# Mutations in a minibinder against ribosomal RNA large subunit methyltransferase E

The target, ribosomal RNA large subunit methyltransferase E from Pelagibacter ubique: MKKNRISKNWINKQKRDIYVRQSQVDGYRARSAYKLIEIDEKFKIFKNGISVIDLGASPGSWSQYISRTVKSGRLVSIDLKGMEEIENTIQIKGDFTDLESQEKIKALFKSKVDVVVSDMAVNTTGIKDIDAIYTGELAMEAMNFSKEMLVKEGRFVSKIFLGSSFNEIVALGKKLFKEVKVFKPKSSRKESKESFIICKILR

The starting design, a minibinder of 63 residues: QQDFSALTEEQMERVMRARNREQLVEFLLEIYDEYGGQKALDIIRQAIRLYKEVARNDELRLD

Predicted starting complex, target first:
């Protein structure tokens, strides 16, 4: 069989293409939507009629899935980058860590929200150790914001990375929430140190 | 209340004088080069936190 190398390349292409192809079929802007779909299937995060904040939303694949699921609810999405409009989504271009941006988000809801999600990572310095600290600080800032915004039974879901900040993020989660789980979706690449923290029920 | 005990007074002053993220990153790179290891990372983490704290209390520093 002269095609062993071609078969290996074909297998690798199929793995990359599976989620990319499915995203094209389903109309999602990026394959990362399937990470959130897996989380939702396992933890039952979203349902019709709830209020959701999506932090670091660009290009919008998470917002696409959420908007299709919460329908009569309200979705507010924020990112430093602008993104194409998503039906039934309020979109803010801004830095969520700024007080002005946080006040804009709060003004869009008359009461607390049901879910806050964050799929953010930073590559600011190009030095992995420094960027990992930045990413961890951003995740903890998102979690603290969620404490301000969530109803008692609310849920916080955030990308995290295994590394020096991991233990601090989990400890903050346990301080603020009664239930904390860490989950790695099958749609995440195996070599990636990415995982997700899922928190619920404010203490 | 956040812990800044890994920062010297000189380091705190340097962070507070940073006008933007680029100036902060310059300082973080100097620390990373000077100290190495976990000590550098502890200083860097606290510097980032101090920068964010100051920026929240002084919007003119962002303008």
């Amino acid at each position: 069989m002269k095609k062993n190398r071609i078969s290996k390349n074909w297998i690798n292409k199929q793995k990359r293409d599976i989620y990319v192809r499915q995203s094209q079929v389903d109309g999602y802007r990026a394959r990362s939507a399937y990470k959130l779909i897996e989380i939702d299937e396992k933890f039952k995060i979203f349902k019709n009629g709830i209020s959701v904040i999506d932090l670091g939303a660009s290009p919008g694949s998470w917002s696409q899935y959420i908007s299709r699921t919460v329908k009569s609810g309200r979705l507010v999405s924020i990112d430093l980058k602008g993104m194409e409009e998503i039906e039934n989504t309020i979109q803010i271009k801004g830095d969520f860590t700024d007080l002005e941006s946080q006040e804009k988000i709060k003004a869009l809801f008359k009461s607390k929200v049901d879910v806050v999600v964050s799929d953010m990572a930073v590559n600011t310095t190009g030095i992995k150790d420094i960027d990992a600290i930045y990413t961890g600080e951003l995740a903890m800032e998102a979690m603290n914001f969620s404490k301000e915004m969530l109803v008692k039974e609310g849920r916080f879901v955030s990308k995290i990375f295994l590394g020096s900040s991991f233990n601090e993020i989990v400890a903050l989660g346990k301080k603020l929430f009664k239930e904390v789980k860490v989950f790695k979706p099958k749609s995440s690449r195996k070599e990636s140190k990415e995982s997700f923290i899922i928190c619920k029920i404010l203490r | 209340q956040q812990d800044f005990s890994a920062l010297t007074e000189e380091q705190m002053e340097r962070v507070m004088r940073a006008r933007n993220r680029e100036q902060l990153v310059e300082f973080l790179l100097e620390i990373y080069d000077e100290y190495g290891g976990q000590k550098a990372l502890d200083i860097i983490r606290q510097a980032i936190r101090l920068y964010k704290e100051v920026a929240r209390n002084d919007e003119l520093r962002l303008d």

The site on the target is largely helical. One helical stretch presents Ile130, Ile133, Tyr134 and Leu138, hydrophobic side chains interspersed with the acidic Asp129, Glu137 and Glu141. The loop leading into it contributes Val122, Thr124, Thr125 and Ile127, and the site also takes in Thr97, Asp98, Leu99 and Glu168.

All structures and outcomes here come from comparing computed models, and none is measured. Each step mutates the best design so far, called the reference, and is judged against it.

## Step 1: Leu41Lys

As far as binding the target goes, Leu41Lys, in helix 3 of the binder, is predicted to be neutral. Neither the starting design nor this variant can be placed reliably on the target, so there are no contacts to explain why a positive charge can stand in for a hydrophobic side chain. The starting design remains the reference.

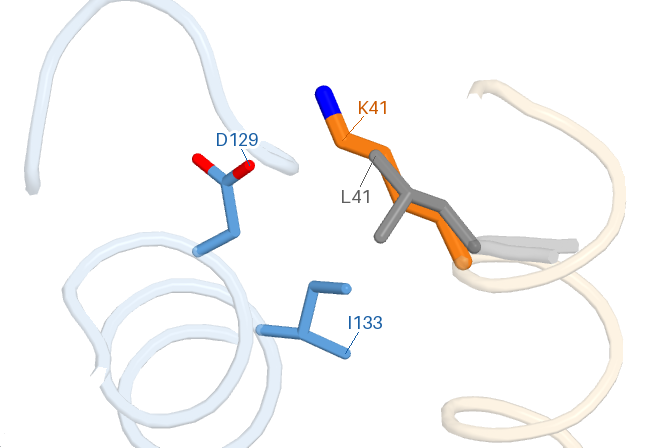
Binder mutation Leu41Lys, with the old side chain in gray, the new one in orange, and target residues Asp129 and Ile133 in blue. The close-ups each come from a single predicted structure, whose polar contacts are dashed; the description keeps to bonds found in a majority of the models.

## Step 2: Leu41Ile

Within the binder, the Leu41Ile change decreases predicted affinity for the target. The binding mode is still uncertain. Isoleucine is the same size as leucine but branches at the beta carbon, which shortens its reach and suits a helix less well, and either could be the cost. Leu41 stays.

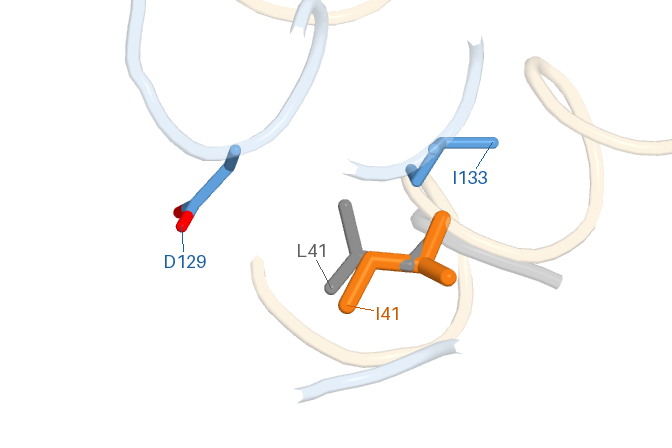
Binder mutation Leu41Ile, shown with target residues Asp129 and Ile133.

## Step 3: Arg45His

The modelled interaction of the Arg45His variant keeps about the strength of the reference. A long, positively charged side chain on helix 3 gives way to a shorter, mostly uncharged ring. With neither design convincingly docked, the result has no structural explanation, and the mutation is not carried forward.

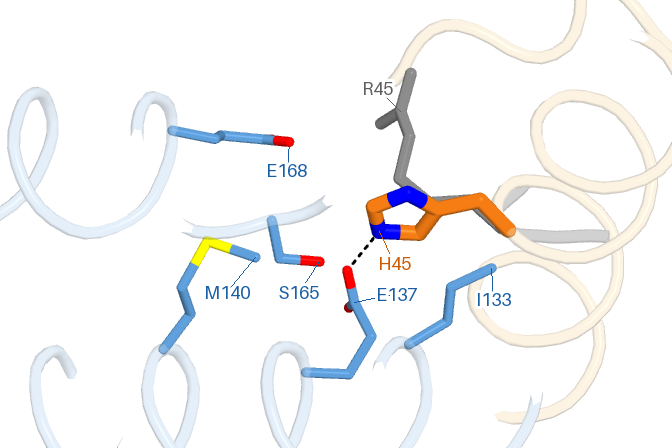
Binder mutation Arg45His, shown with target residues Ile133, Glu137, Met140, Ser165 and Glu168.

## Step 4: Ile48Asn

For binding the target, Ile48Asn is predicted to be detrimental. Asparagine puts a polar amide where helix 3 had a hydrocarbon side chain, and it is also a poor helix former. Both are plausible causes, though there are no dependable contacts to check them against. Ile48 is retained.

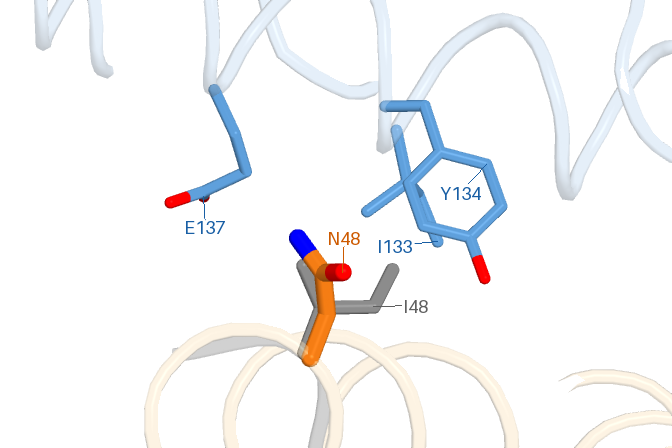
Binder mutation Ile48Asn, shown with target residues Ile133, Tyr134 and Glu137.

## Step 5: Leu29Met

In helix 2 of the binder, the Leu29Met change leaves predicted affinity essentially unaltered. This is a conservative exchange between hydrophobic residues of similar size, both comfortable in a helix. The binder's position on the target remains unresolved, and the reference is unchanged.

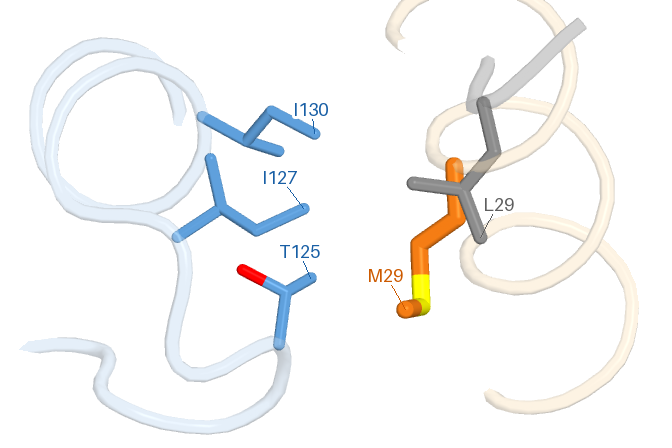
Binder mutation Leu29Met, shown with target residues Thr125, Ile127 and Ile130.

## Step 6: Leu41Asp

The computed interaction of the Leu41Asp variant loses strength against the reference. Again there is no trustworthy pose to read. Since lysine is tolerated here, charge as such is unlikely to be the problem. Aspartate is short, forms helices poorly and brings a negative charge to an acidic site, and any of these may contribute. The mutation is dropped.

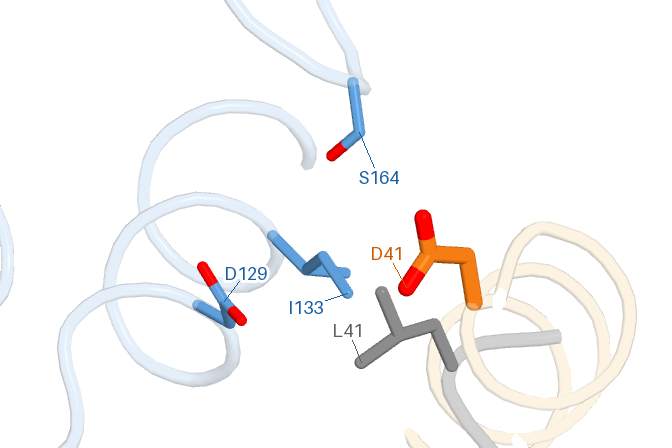
Binder mutation Leu41Asp, shown with target residues Asp129, Ile133 and Ser164.

## Step 7: Leu62Tyr

In terms of predicted binding, Leu62Tyr is neutral. The residue lies in the loop at the binder's C-terminal end, and an aromatic ring there leaves the docking as uncertain as before. The starting design is still the reference.

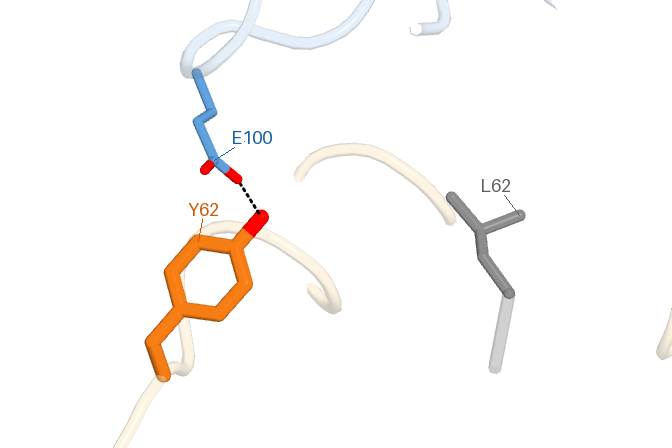
Binder mutation Leu62Tyr, with the old binder laid onto the new pose and target residue Glu100 drawn.

## Step 8: Val25Phe

The Val25Phe change, in helix 2, increases the binder's predicted affinity for the target. With valine there is no reliable pose, whereas with phenylalanine the complex becomes well defined, and the new ring lies against target residues Thr124, Thr125 and Tyr134.

Phe25 thus touches both the target's loop and the helix that follows it. The likely reading is that a large, flat side chain spans a gap that valine is too short to fill, which helps fix the binder's orientation. This variant becomes the reference.

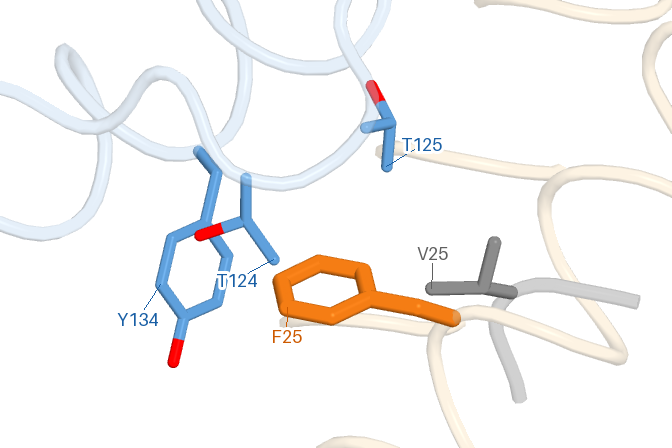
Binder mutation Val25Phe, shown with target residues Thr124, Thr125 and Tyr134.

## Step 9: Ile48Val

The interaction made by the Ile48Val variant is predicted to be weaker than that of the reference. The binder's Ile48 rests against target residues Ile133, Tyr134 and Glu137, in the middle of the site, and with valine the binder can no longer be placed with confidence.

Valine is hydrophobic and beta-branched like isoleucine, and only one carbon smaller. Together with the asparagine result, this suggests that the position needs both nonpolar character and enough bulk to meet the target helix. Ile48 stays.

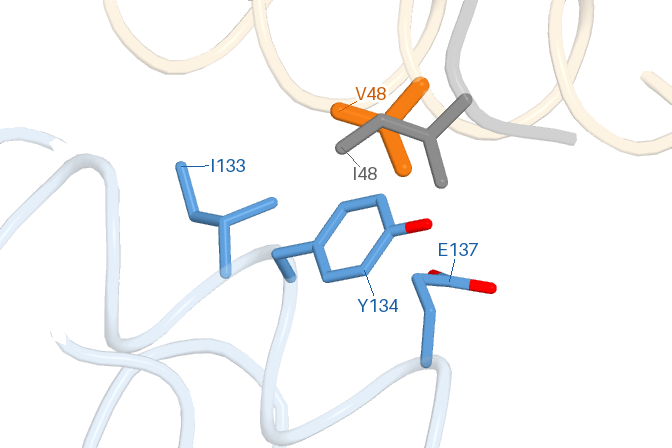
Binder mutation Ile48Val, shown with target residues Ile133, Tyr134 and Glu137.

## Step 10: Arg45Tyr

As far as modelled binding goes, Arg45Tyr is detrimental. In the reference, the binder's Arg45 leans on target Ile133, while the tyrosine variant has no well-defined pose.

Arginine's flexible stem can cover a hydrophobic residue while its charge stays exposed, and a bulky, rigid tyrosine may not fit the same space. The smaller histidine was neutral, but in a design with no settled pose, so it says little about what fits. Arg45 is kept.

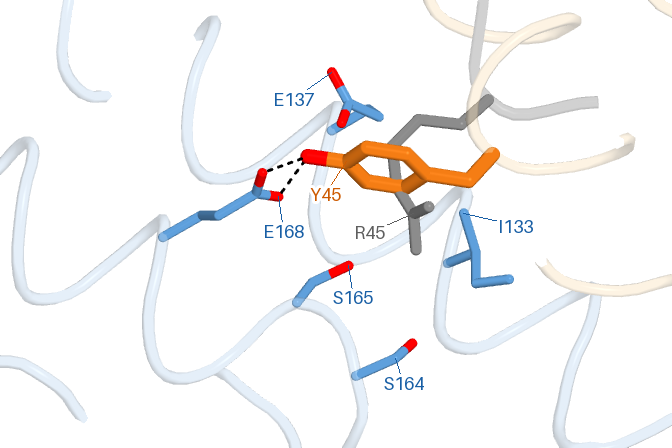
Binder mutation Arg45Tyr, shown with target residues Ile133, Glu137, Ser164, Ser165 and Glu168.

## Step 11: Lys52Phe

In helix 3, the Lys52Phe change greatly increases the binder's predicted affinity. Lysine only grazes target residues Tyr134 and Glu141. Phenylalanine sits firmly against both, and against Thr97, Glu137 and Leu138 as well.

A lysine might seem the natural partner for a patch with glutamates, but it forms no salt bridge here. Tyr134, Leu138 and the methylene groups of the glutamates appear to offer a nonpolar surface that a ring covers much better.

The interface also adjusts elsewhere. Binder Leu24 now meets target Tyr134, and binder Ala55 forms a hydrogen bond with target Leu99, backbone to backbone, while the hydrogen bond from binder Tyr32 to target Asp129 is lost. The gain may therefore extend beyond the ring's own contacts. The design with Phe25 and Phe52 becomes the reference.

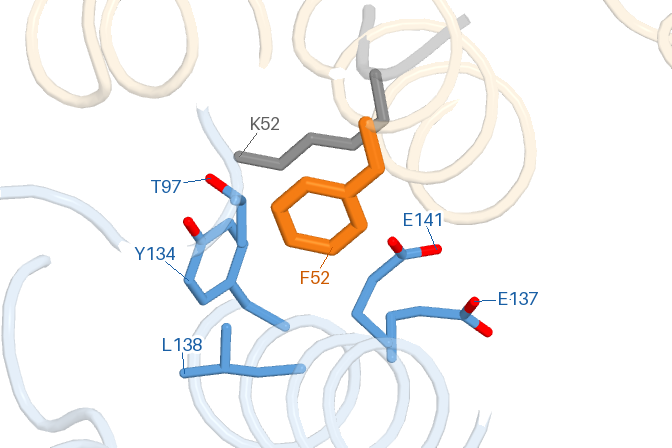
Binder mutation Lys52Phe, shown with target residues Thr97, Tyr134, Glu137, Leu138 and Glu141.

## Step 12: Leu41Lys

Made on the new reference, the Leu41Lys variant keeps about the same predicted binding strength. Leucine contacts target residues Asp129 and Ile133, and lysine preserves both contacts while adding a salt bridge to Asp129.

Elsewhere, binder Arg21 moves its hydrogen bond from target Tyr134 to Thr124, and binder Tyr32 gains packing and a hydrogen bond with target Asp129. Against that, binder Leu24 and Ile44 lose their contacts with target Tyr134 and Ile130, respectively. The polar gains may simply offset the lost packing, especially as charged groups must shed water to pair. The reference keeps Leu41.

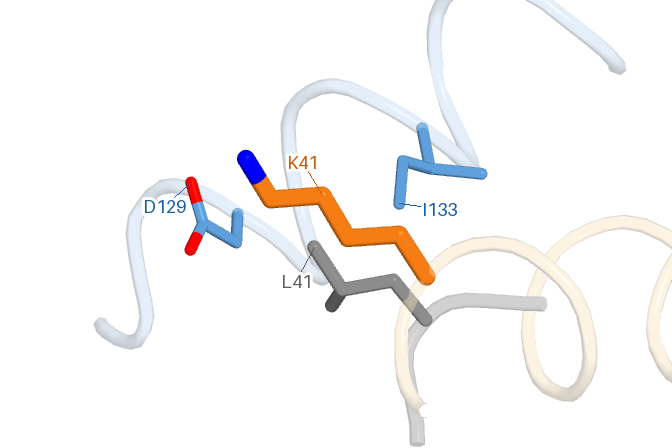
Binder mutation Leu41Lys, shown with target residues Asp129 and Ile133.

## Step 13: Tyr32Val

For binding the target, Tyr32Val is expected to be detrimental. From helix 2, tyrosine covers both Ile127 and Ile130 of the target, whereas valine reaches only Ile130. The hydrogen bond from binder Arg21 to target Tyr134 also goes, as does the contact of binder Ile44 with target Ile130.

Binder Arg56 gains a contact with target Glu141, but apparently not enough to compensate. The ring's reach across the two isoleucines probably matters, and Tyr32 is retained.

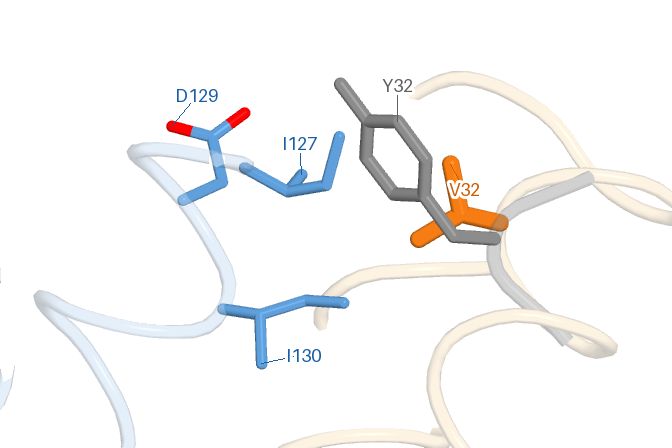
Binder mutation Tyr32Val, shown with target residues Ile127, Asp129 and Ile130.

## Step 14: Leu41Ala

The Leu41Ala change lowers the binder's computed affinity for the target. Where leucine lies against target Asp129 and Ile133, alanine only brushes Ile133, and binder Ile44 loses touch with target Ile130. Binder Phe25 picks up a contact with Ile130, and binder Tyr32 gains packing and a hydrogen bond with target Asp129, without making up the difference.

Alanine is an excellent helix former, so lost packing is the likelier cause. Across the variants tried, position 41 seems to need the reach that leucine and lysine share and that alanine, aspartate and beta-branched isoleucine supply less well. Leu41 stays.

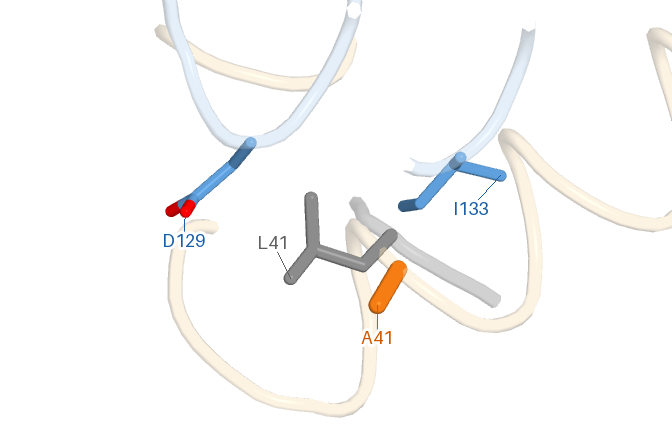
Binder mutation Leu41Ala, shown with target residues Asp129 and Ile133.

## Step 15: Asp58Pro

The modelled interaction of the Asp58Pro variant gains strength over the reference. In the loop after helix 3, aspartate makes only glancing contact with target Leu99, whereas proline settles against it. A nonpolar ring is a better neighbour for leucine than a carboxylate, and proline may also stiffen the loop close to where binder Ala55 bonds to the Leu99 backbone. The mutation is kept.

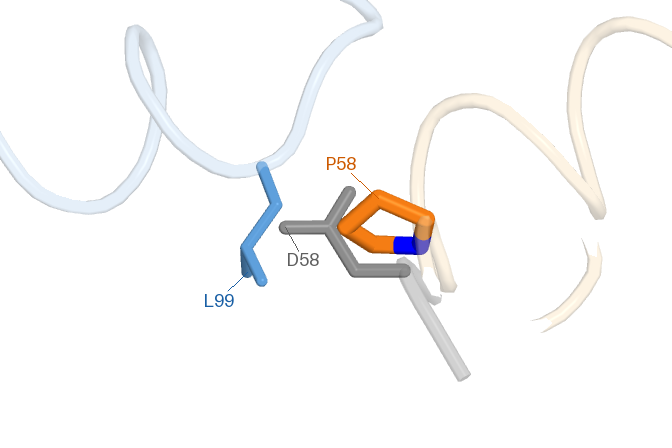
Binder mutation Asp58Pro, shown with target residue Leu99.

## The design with Val25Phe, Lys52Phe and Asp58Pro

The best design of the series: QQDFSALTEEQMERVMRARNREQLFEFLLEIYDEYGGQKALDIIRQAIRLYFEVARNPELRLD

With these three mutations, it is predicted to bind far better than the starting design, and its interface is modelled with confidence.

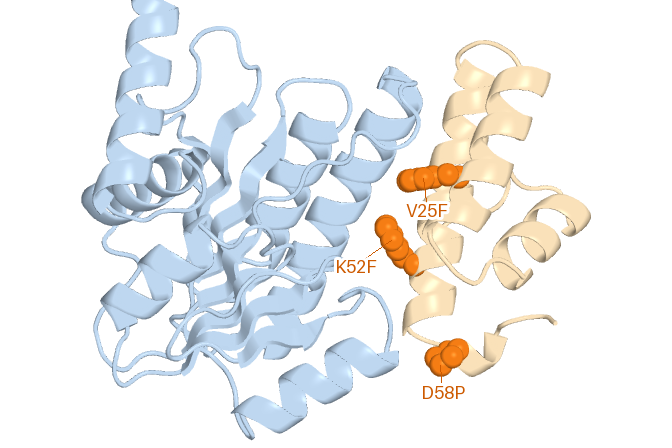
The whole final complex, with the target in pale blue, the binder in pale orange and the side chains that differ from the start as orange spheres.

## What this target wants from a binder

The predictions favor broad hydrophobic coverage of the target helix around Ile130, Ile133 and Tyr134. Phenylalanine is preferred at binder position 25, linking that helix to the neighbouring loop, and at position 52, where it brings the largest predicted gain. Isoleucine at 48 covers the middle of the site, tyrosine at 32 spans target Ile127 and Ile130, and proline at 58 extends the nonpolar contact to target Leu99. Next to target Ile133, the models favor side chains with reach: leucine or lysine at 41, and arginine at 45.

In the final model, binder Arg21, Leu24, Leu28, Leu29 and Ile44 add further packing, and Ala55 supplies the backbone hydrogen bond. Binder Arg49 forms salt bridges with target Glu137 and Glu168, and binder Arg56 with target Glu141. Apart from the neutral Leu29Met, no step varies these residues, so their individual worth is unknown.

The predictions argue against smaller side chains at 32 and 48, alanine, aspartate or isoleucine at 41, and tyrosine at 45. Although the site is acidic, an added salt bridge from position 41 brings no net predicted benefit. Each favored mutation instead places a nonpolar ring against the target.